# Mutations in a minibinder against the flagellar assembly factor FliW

The target was FliW from Nitrospirota, possibly a single domain of it: MQLDTSRFGVLDIPEDSLLVFSSGLIGFSDYTKFVLLEGSAGLSYQWLQSVDDGNLAFVVVEPGLIKPNYEIRIQDDALREIAYQAGDTIGVLAIVTIPRGHPEKATVNLQGPLVLNVTKRKGKQIILNESYPLRYPLRSSQEEAVHNPAEPSPAAVHL

The starting design was a 65-residue minibinder: MEIIIKYNWTDELFKRYILLMMLLYFEFGGGDYEVYKAFKKIFDSLNTKEELEEFFKLFLDYFSQ

This is the structural model for those sequences.
Amino acid sequence: MQLDTSRFGVLDIPEDSLLVFSSGLIGFSDYTKFVLLEGSAGLSYQWLQSVDDGNLAFVVVEPGLIKPNYEIRIQDDALREIAYQAGDTIGVLAIVTIPRGHPEKATVNLQGPLVLNVTKRKGKQIILNESYPLRYPLRSSQEEAVHNPAEPSPAAVHL
Amino acid sequence: MEIIIKYNWTDELFKRYILLMMLLYFEFGGGDYEVYKAFKKIFDSLNTKEELEEFFKLFLDYFSQ
């Protein structure tokens, strides 16, 4: 399908690339259909582009890039909403806010991550408890990333 | 039922983090695309943590001027 976007012009969106957020996003509950668009360097950040409104897109990143020991628990009600079944692949993204002209002040929402069932192409924004930072600075996390040497591990699945 | 997602830092994630910061500065900070291409060319050639740390320091110094 074709989508006229304010940032990327007219895009051809494969229908099998759509992501469905049945409850929308916080503050955007009426926007349920999205597509992930890669940034110029692949997997460093992506755009979560609304299909319902070409003027609405969010910068998203894998939160582990920013906070090395980031850990979340995905409860049963969220897993049911994204139609999770054993064997499905789960991804996690977090929304980045970038003040205009001030990328050094960019923050990521670690309290409201996006949980994706990559296999079923369904997602949900979950809300974690108040101990998770809502506006975590991207820049200050550099020192934590450099000084926490650990090998990558696959996401743990607990059924 | 619950699923636990846990992340651990690696040198590969550090390289991806530097790329993210470069892209944010140039995409959202009004950077010159020719300057970005020059930084990206050097960045792509880097293989060690020490090279990446030195590169990132130089990159941040460039944008602090």

The binder met FliW in two ways. Its N-terminal strand paired with the target strand around Tyr70 to Ile74, while its first helix lay across a largely hydrophobic surface including the target's Tyr45, Trp47, Leu65 and Leu138. All structures and binding effects described here were computed, not observed. Each step mutated the current lead, the best design up to that point, and was compared with it. Mutated residues always belong to the binder, and target residues are identified as such.

## Step 1: glutamine in place of Met1, aspartate in place of Arg16, tyrosine in place of Phe28

In predicted binding, these mutations were a step backward from the current lead. No reliable pose emerged, leaving only the old contacts to interpret. Met1 had hydrogen-bonded through its backbone to target Asp76, Arg16 had formed a salt bridge with target Glu62, and Phe28 had rested on target Trp47 and Ile98. Aspartate may have repelled the glutamate, and tyrosine may have buried a hydroxyl unfavorably.

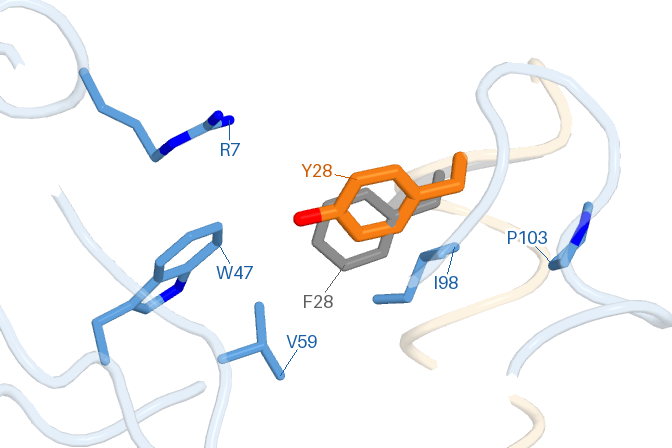
Tyrosine (orange) in place of Phe28 (gray), with target residues including Trp47, Val59 and Ile98 in blue. Dashes in these pictures mark polar contacts in a single prediction; only those that persist from model to model count as bonds in the text.

## Step 2: histidine in place of Arg16, tyrosine in place of Leu24, methionine in place of Tyr25, leucine in place of Phe28

With these first-helix mutations, the binder was predicted to grip FliW far worse, and its placement became uncertain. Histidine, shorter and usually uncharged, would poorly reproduce the salt bridge. Aromatic rings also disappeared from position 25, against target Pro103 and Glu104, and from position 28. Leu24 had only grazed the target.

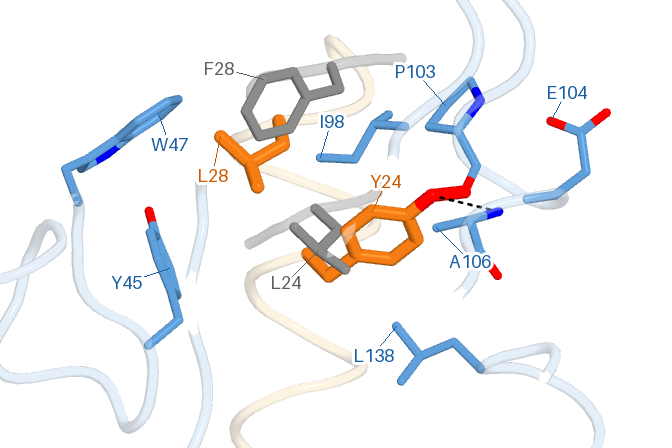
Tyrosine in place of Leu24 and leucine in place of Phe28, near target Tyr45, Trp47 and Ile98.

## Step 3: glycine in place of Leu19

With this mutation, modelled binding held steady. Leu19 had covered target Ala41 and Ser44, whereas glycine only brushed the serine. Binder Met1 and Tyr17 gained contacts with target Tyr84 and Leu138, respectively. The leucine side chain thus seemed dispensable, but the mutation was not retained.

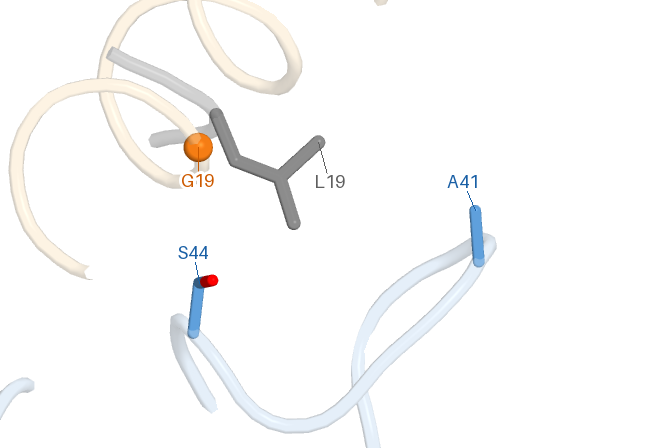
Glycine in place of Leu19, beside target Ala41 and Ser44.

## Step 4: histidine in place of Glu2, tryptophan in place of Ile3, leucine in place of Ile4, asparagine in place of Thr10

This variant's computed affinity was lower than the current lead's, and its pose was unresolved. Glu2 had paired with target Arg73, a salt bridge histidine could not supply. Tryptophan may have crowded the place Ile3 occupied against target Leu79 and Tyr84. Both isoleucines were also branched at the beta carbon, a shape that suits strands.

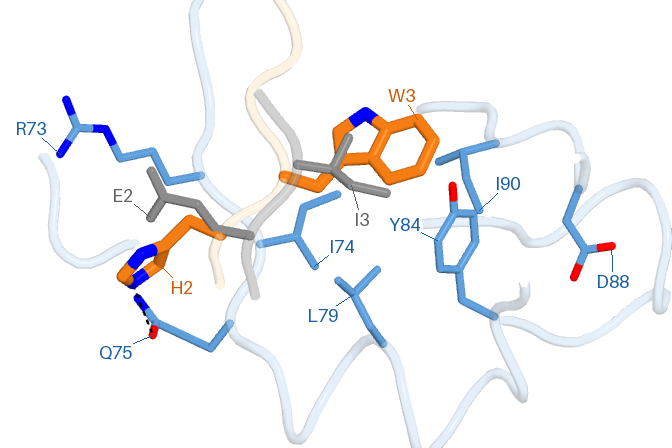
Tryptophan in place of Ile3 and histidine in place of Glu2, near target Arg73, Leu79 and Tyr84.

## Step 5: valine in place of Leu20, proline in place of Leu24, leucine in place of Phe28, lysine in place of Leu60

These mutations were expected to weaken the complex greatly, and no dependable pose was found. Leu20 had reached target Ser44, Tyr45 and Val61, perhaps too far for valine. Proline, which lacks a backbone amide hydrogen, may also have distorted the first helix.

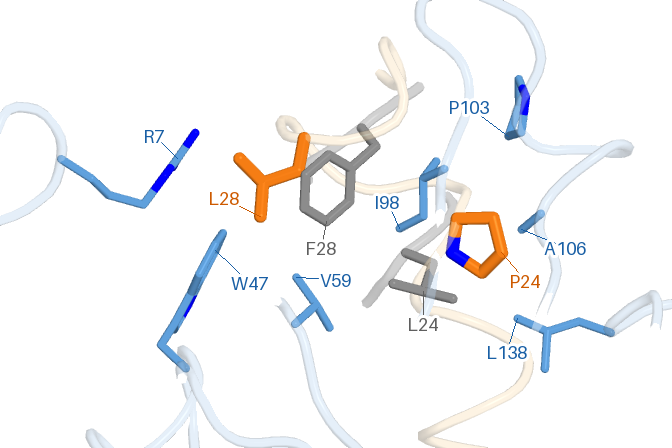
Leucine in place of Phe28 and proline in place of Leu24, near target Trp47, Ile98 and Leu138.

## Step 6: methionine in place of Leu13, threonine in place of Tyr17, phenylalanine in place of Tyr25

In modelled binding, this set fell behind the current lead, without a trustworthy pose. Leu13 had touched target Leu65. Tyr17 had packed against target Ile66 and Gln142 while hydrogen-bonding to the backbone of target Leu138 and Gln142. Threonine was probably too short for that double role, although its effect was not isolated.

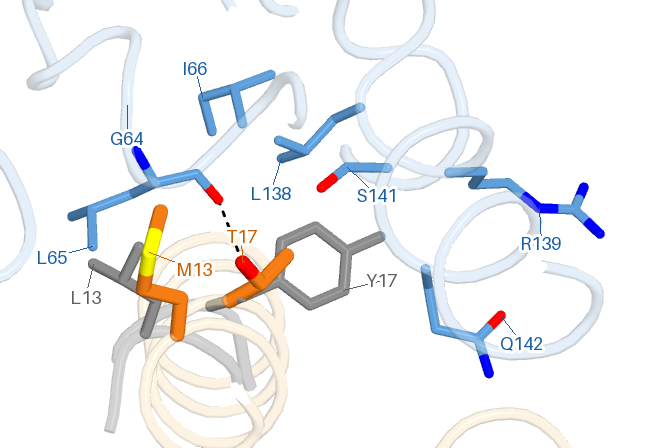
Threonine in place of Tyr17 and methionine in place of Leu13, near target Leu65, Ile66 and Gln142.

## Step 7: valine in place of Thr10, leucine in place of Phe28, alanine in place of Gly29

With these mutations, the binder's predicted grip was worse, and its position could not be established. Thr10 had lain against target Pro152, and Gly29 had skimmed target Pro103. Leucine may have underfilled the Phe28 site, or the loop may have needed glycine's flexibility.

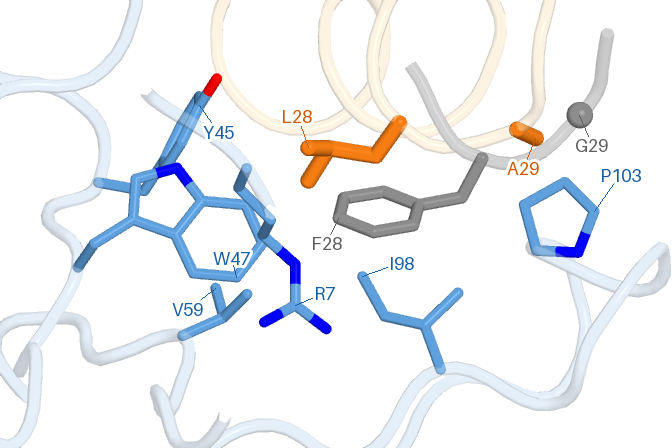
Leucine in place of Phe28 and alanine in place of Gly29, near target Trp47, Ile98 and Pro103.

## Step 8: valine in place of Ile5, isoleucine in place of Phe14, histidine in place of Tyr25, tyrosine in place of Phe28

With this set, computed binding weakened sharply, leaving no credible pose. Ile5 had fitted against target Ile74, Ile90 and Val92, where valine might leave a gap. Phe14 had no steady target contact but may have supported the binder's fold. The changes at 25 and 28 added polarity to packing surfaces.

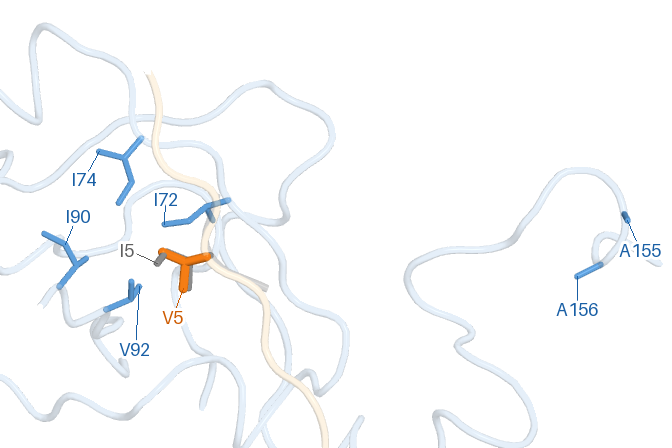
Valine in place of Ile5, among target Ile72, Ile74, Ile90 and Val92.

## Step 9: tyrosine in place of Met1, glutamate in place of Lys6, histidine in place of Phe14

The variant's predicted affinity was lower than the current lead's, with its orientation in doubt. Lys6 had lain against target Glu71, so glutamate may have introduced repulsion. The backbone bond from position 1 to target Asp76 should not, in principle, have required methionine.

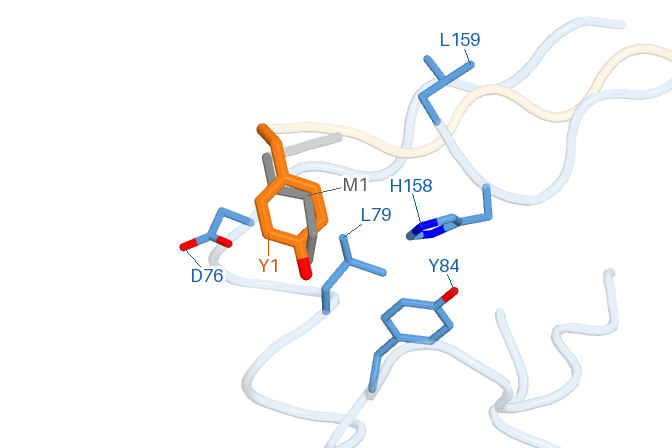
Tyrosine in place of Met1, near target Asp76, Leu79 and Tyr84.

## Step 10: aspartate in place of Tyr7, glutamate in place of Trp9, tyrosine in place of Phe14, tyrosine in place of Leu60

These mutations were expected to weaken the complex severely, and yielded no reliable pose. Tyr7 had packed against target Glu62, Pro63, Gly64 and Tyr70, and Trp9 against target Pro68 and Ala145. Aspartate at 7 plausibly hurt by removing a ring and placing negative charge near the target's glutamate.

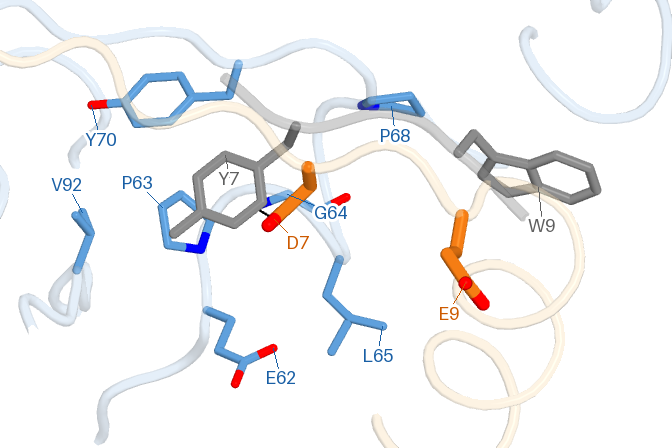
Aspartate in place of Tyr7 and glutamate in place of Trp9, near target Glu62, Pro68 and Tyr70.

## Step 11: tyrosine in place of Asn8, phenylalanine in place of Leu19, aspartate in place of Ser64

In predicted binding, this combination was an improvement, and it became the current lead. Position 8 lost its hydrogen bond to target Ser153, and Phe19 kept target Ala41 but not Ser44. Position 64, in the third helix and previously without steady contact, formed a salt bridge with target Arg139, which binder Tyr25 and Leu60 now also engaged. This cluster offered a plausible explanation, though no mutation was tested alone.

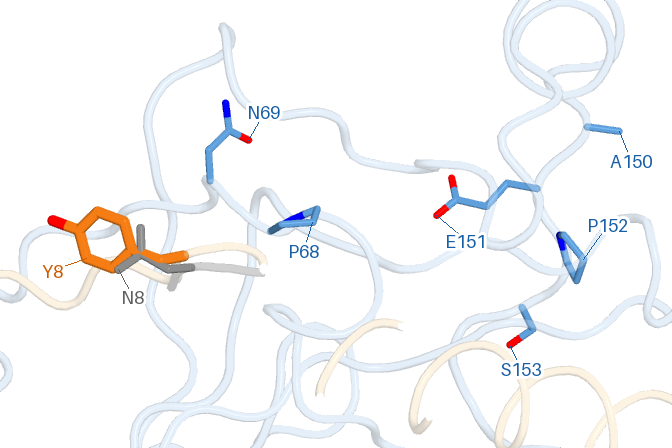
Tyrosine in place of Asn8, near target Pro152 and Ser153.

## Step 12: alanine in place of Leu23

With this mutation, the binder was predicted to grip FliW better, and it was carried forward. Alanine kept the contact with target Tyr45 but gave up target Ala41, while binder Phe19 gained target Ser44. Binder Tyr7 and Tyr17 lost target Glu62 and Leu65, respectively. The smaller, helix-favoring residue perhaps let the helix settle more comfortably against the target loop.

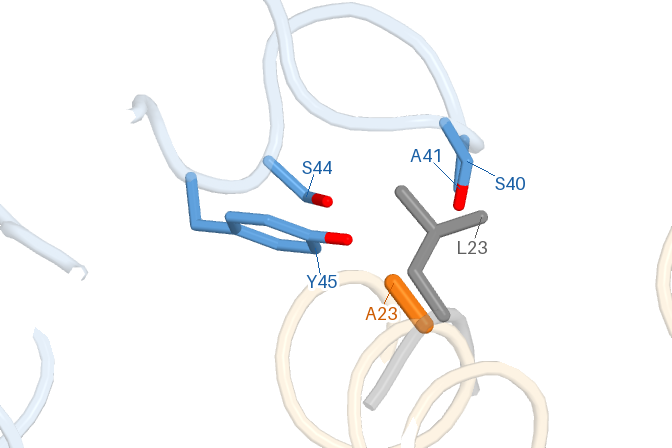
Alanine in place of Leu23, beside target Ala41, Ser44 and Tyr45.

## Step 13: phenylalanine in place of Tyr7, tyrosine in place of Leu60, tyrosine in place of Phe63

With these mutations, modelled binding improved, giving a new current lead. Phe7 preserved the strand's backbone bonds and added packing against target Val92, suggesting that a ring without a hydroxyl suited this hydrophobic spot. Tyr60 lay on target Arg139, as leucine had, and position 63 still made no steady contact. Binder Tyr36 also reached target Ala41. Individual contributions remained unresolved.

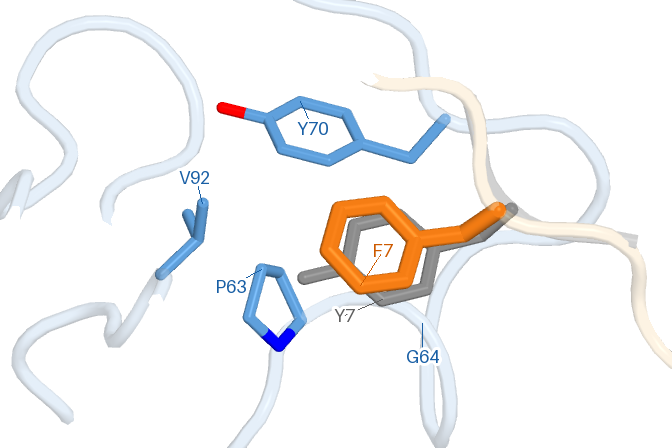
Phenylalanine in place of Tyr7, near target Gly64, Tyr70 and Val92.

## Step 14: alanine in place of Arg16, methionine in place of Leu20, methionine in place of Gly29

This variant's computed affinity was lower than the current lead's. Ala16 lost the salt bridge to target Glu62 and scarcely reached target Leu65. Met20 exchanged target Tyr45 for Ile66 and Leu138, and Met29 settled on target Pro103. The new hydrophobic contacts apparently could not offset the losses.

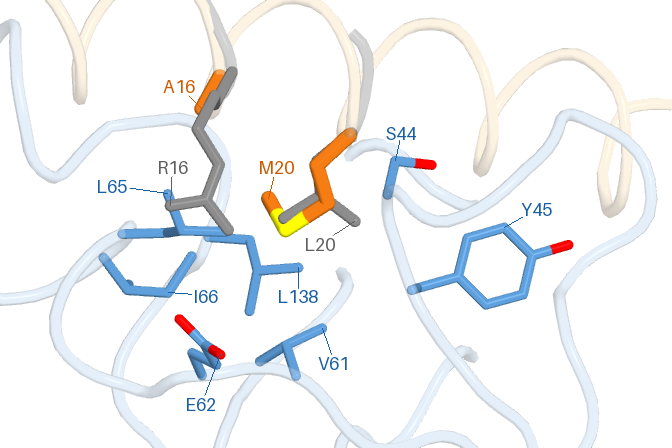
Methionine in place of Leu20 and alanine in place of Arg16, near target Tyr45, Glu62 and Leu65.

## Step 15: lysine in place of Phe26

This mutation was expected to leave the complex essentially unchanged, and the current lead stood. Both side chains only grazed target Ser40, although binder Tyr36 lost target Ala41. Position 26 seemed peripheral enough to accept either a ring or a charge.

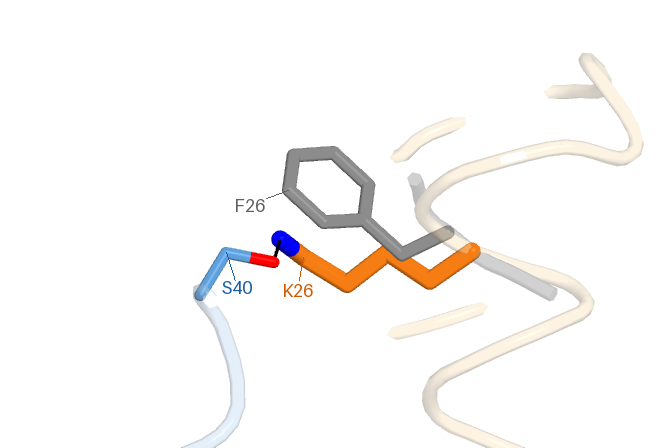
Lysine in place of Phe26, beside target Ser40.

## Step 16: valine in place of Leu13, lysine in place of Phe26, arginine in place of Ile42, serine in place of Asn47

In computed binding, this set was an improvement and became the current lead. Val13 still touched target Leu65, while the other mutated positions made no steady contact. Binder Glu2, Trp9 and Phe19 gained packing on target Arg73, Ala145 and Gly42, respectively, but contacts with target Ser40 and Ala41 were lost elsewhere. These shifts did not clearly explain the gain, and lysine alone had been neutral.

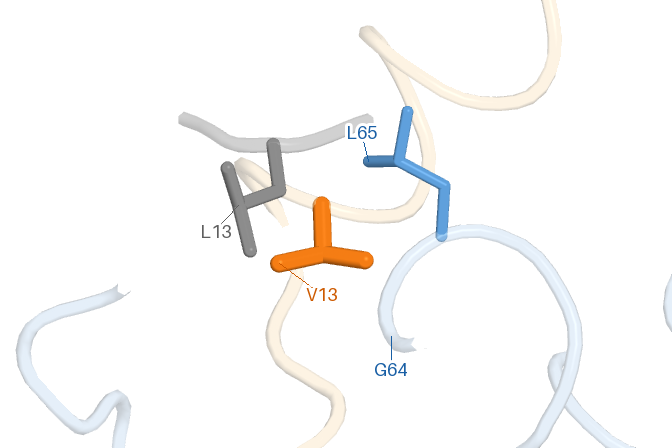
Valine in place of Leu13, beside target Gly64 and Leu65.

## Step 17: tyrosine in place of Ile5, methionine in place of Asp11, tryptophan in place of Arg16, valine in place of Ala23

With these mutations, the binder was predicted to grip FliW far worse. Tyr5 kept its backbone bond but left target Ile74 and Ile90 for Ile72, Val92 and Val157, while binder Phe7 lost its packing on target Tyr70 and Val92. This suggested crowding along the strand. Trp16 forfeited the salt bridge, Met11 hardly met the target, and Val23 restored the target Ala41 contact that alanine had shed.

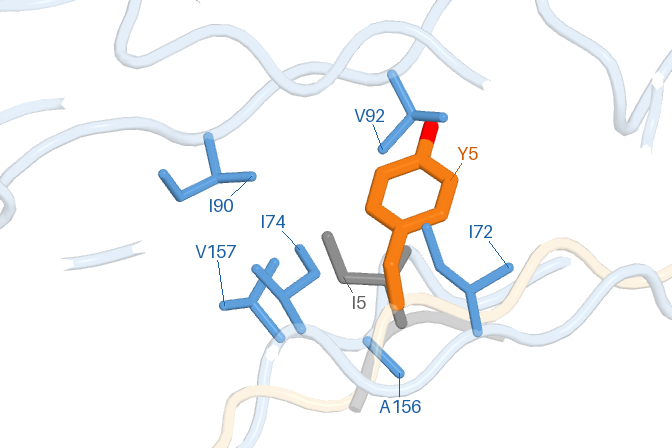
Tyrosine in place of Ile5, near target Ile74, Ile90 and Val92.

## Step 18: glutamate in place of Trp9

With this mutation, predicted binding held steady, and it was not adopted. Glutamate kept target Pro68 but lost Leu65 and Ala145. Other contacts shifted, and a new salt bridge between binder Lys6 and target Glu71 may have compensated. This tolerance hinted that the other mutations drove the decline in step 10, although the background differed.

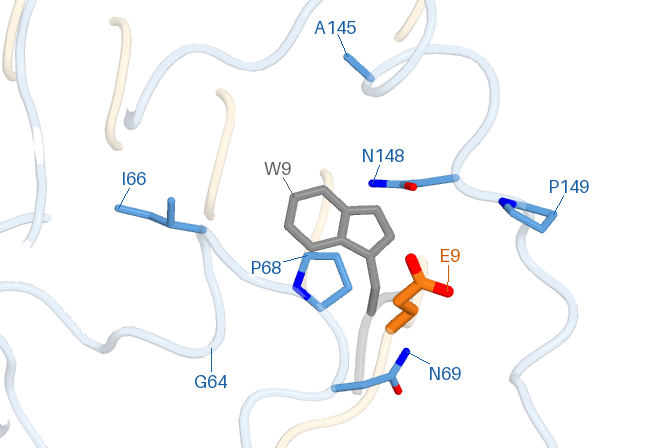
Glutamate in place of Trp9, near target Pro68 and Ala145.

## Step 19: phenylalanine in place of Tyr36

The variant's modelled affinity was about the same as that of the current lead, which was retained. Tyr36, in the second helix, had no steady target contact, and phenylalanine merely brushed target Ala41. Binder Lys26 and Glu27 gained hydrogen bonds to target Ser40, while Glu27 lost its salt bridge with target Arg7. The hydroxyl appeared unimportant.

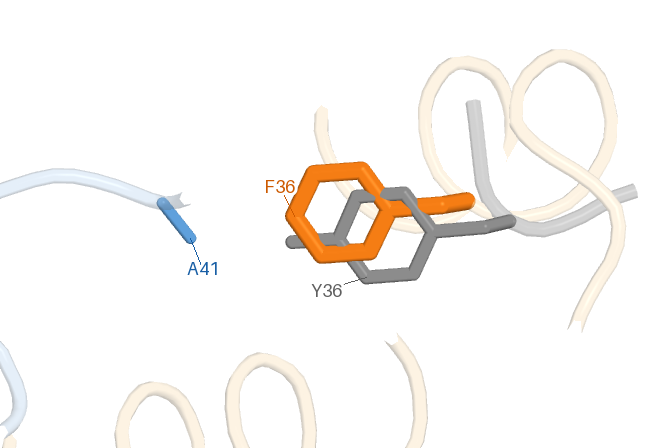
Phenylalanine in place of Tyr36, beside target Ala41.

## What FliW wants from a binder

The best design came from step 16 and also carried the mutations of steps 11, 12 and 13. It was predicted to bind far better than the starting design, with a confidently modelled interface.

Its sequence was: MEIIIKFYWTDEVFKRYIFLMMALYKEFGGGDYEVYKAFKKRFDSLSTKEELEEFFKLFYDYYDQ

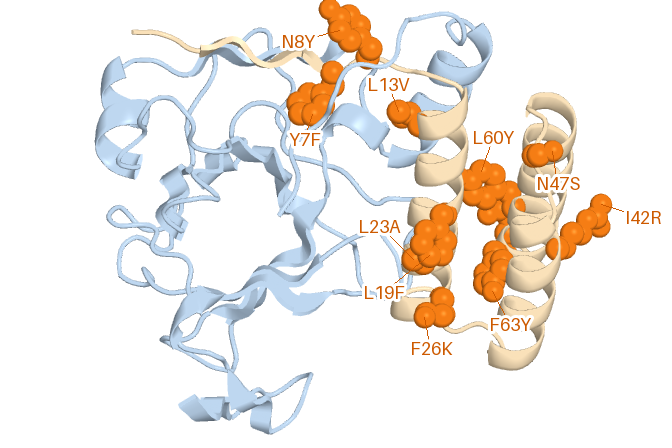
The final complex, with FliW pale blue, the binder pale orange and side chains differing from the start as orange spheres.

The predictions favored a binder strand paired with FliW's own, carrying Glu2 opposite target Arg73, isoleucines at 3 and 5 against hydrophobic residues, and phenylalanine at 7 against target Tyr70 and Val92. On the first helix, they favored Arg16 for target Glu62, Tyr17 for combined packing and hydrogen bonding, Leu20 and a small Ala23 against target Tyr45, and Phe28 against target Trp47 and Ile98. Binder Tyr25, Tyr60 and Asp64 surrounded target Arg139 with a hydrogen bond, packing and opposite charge. Binder positions 9, 19, 26 and 36 tolerated the single substitutions tried.

Of the improvements, only alanine at 23 was isolated, so the other preferences rested on contacts and grouped mutations. With that reservation, the predictions argued against replacing binder Arg16, Tyr17 or Phe28, putting bulky rings at 3 or 5, introducing acids at 6 or 7 near the target's glutamates, and placing proline within the first helix.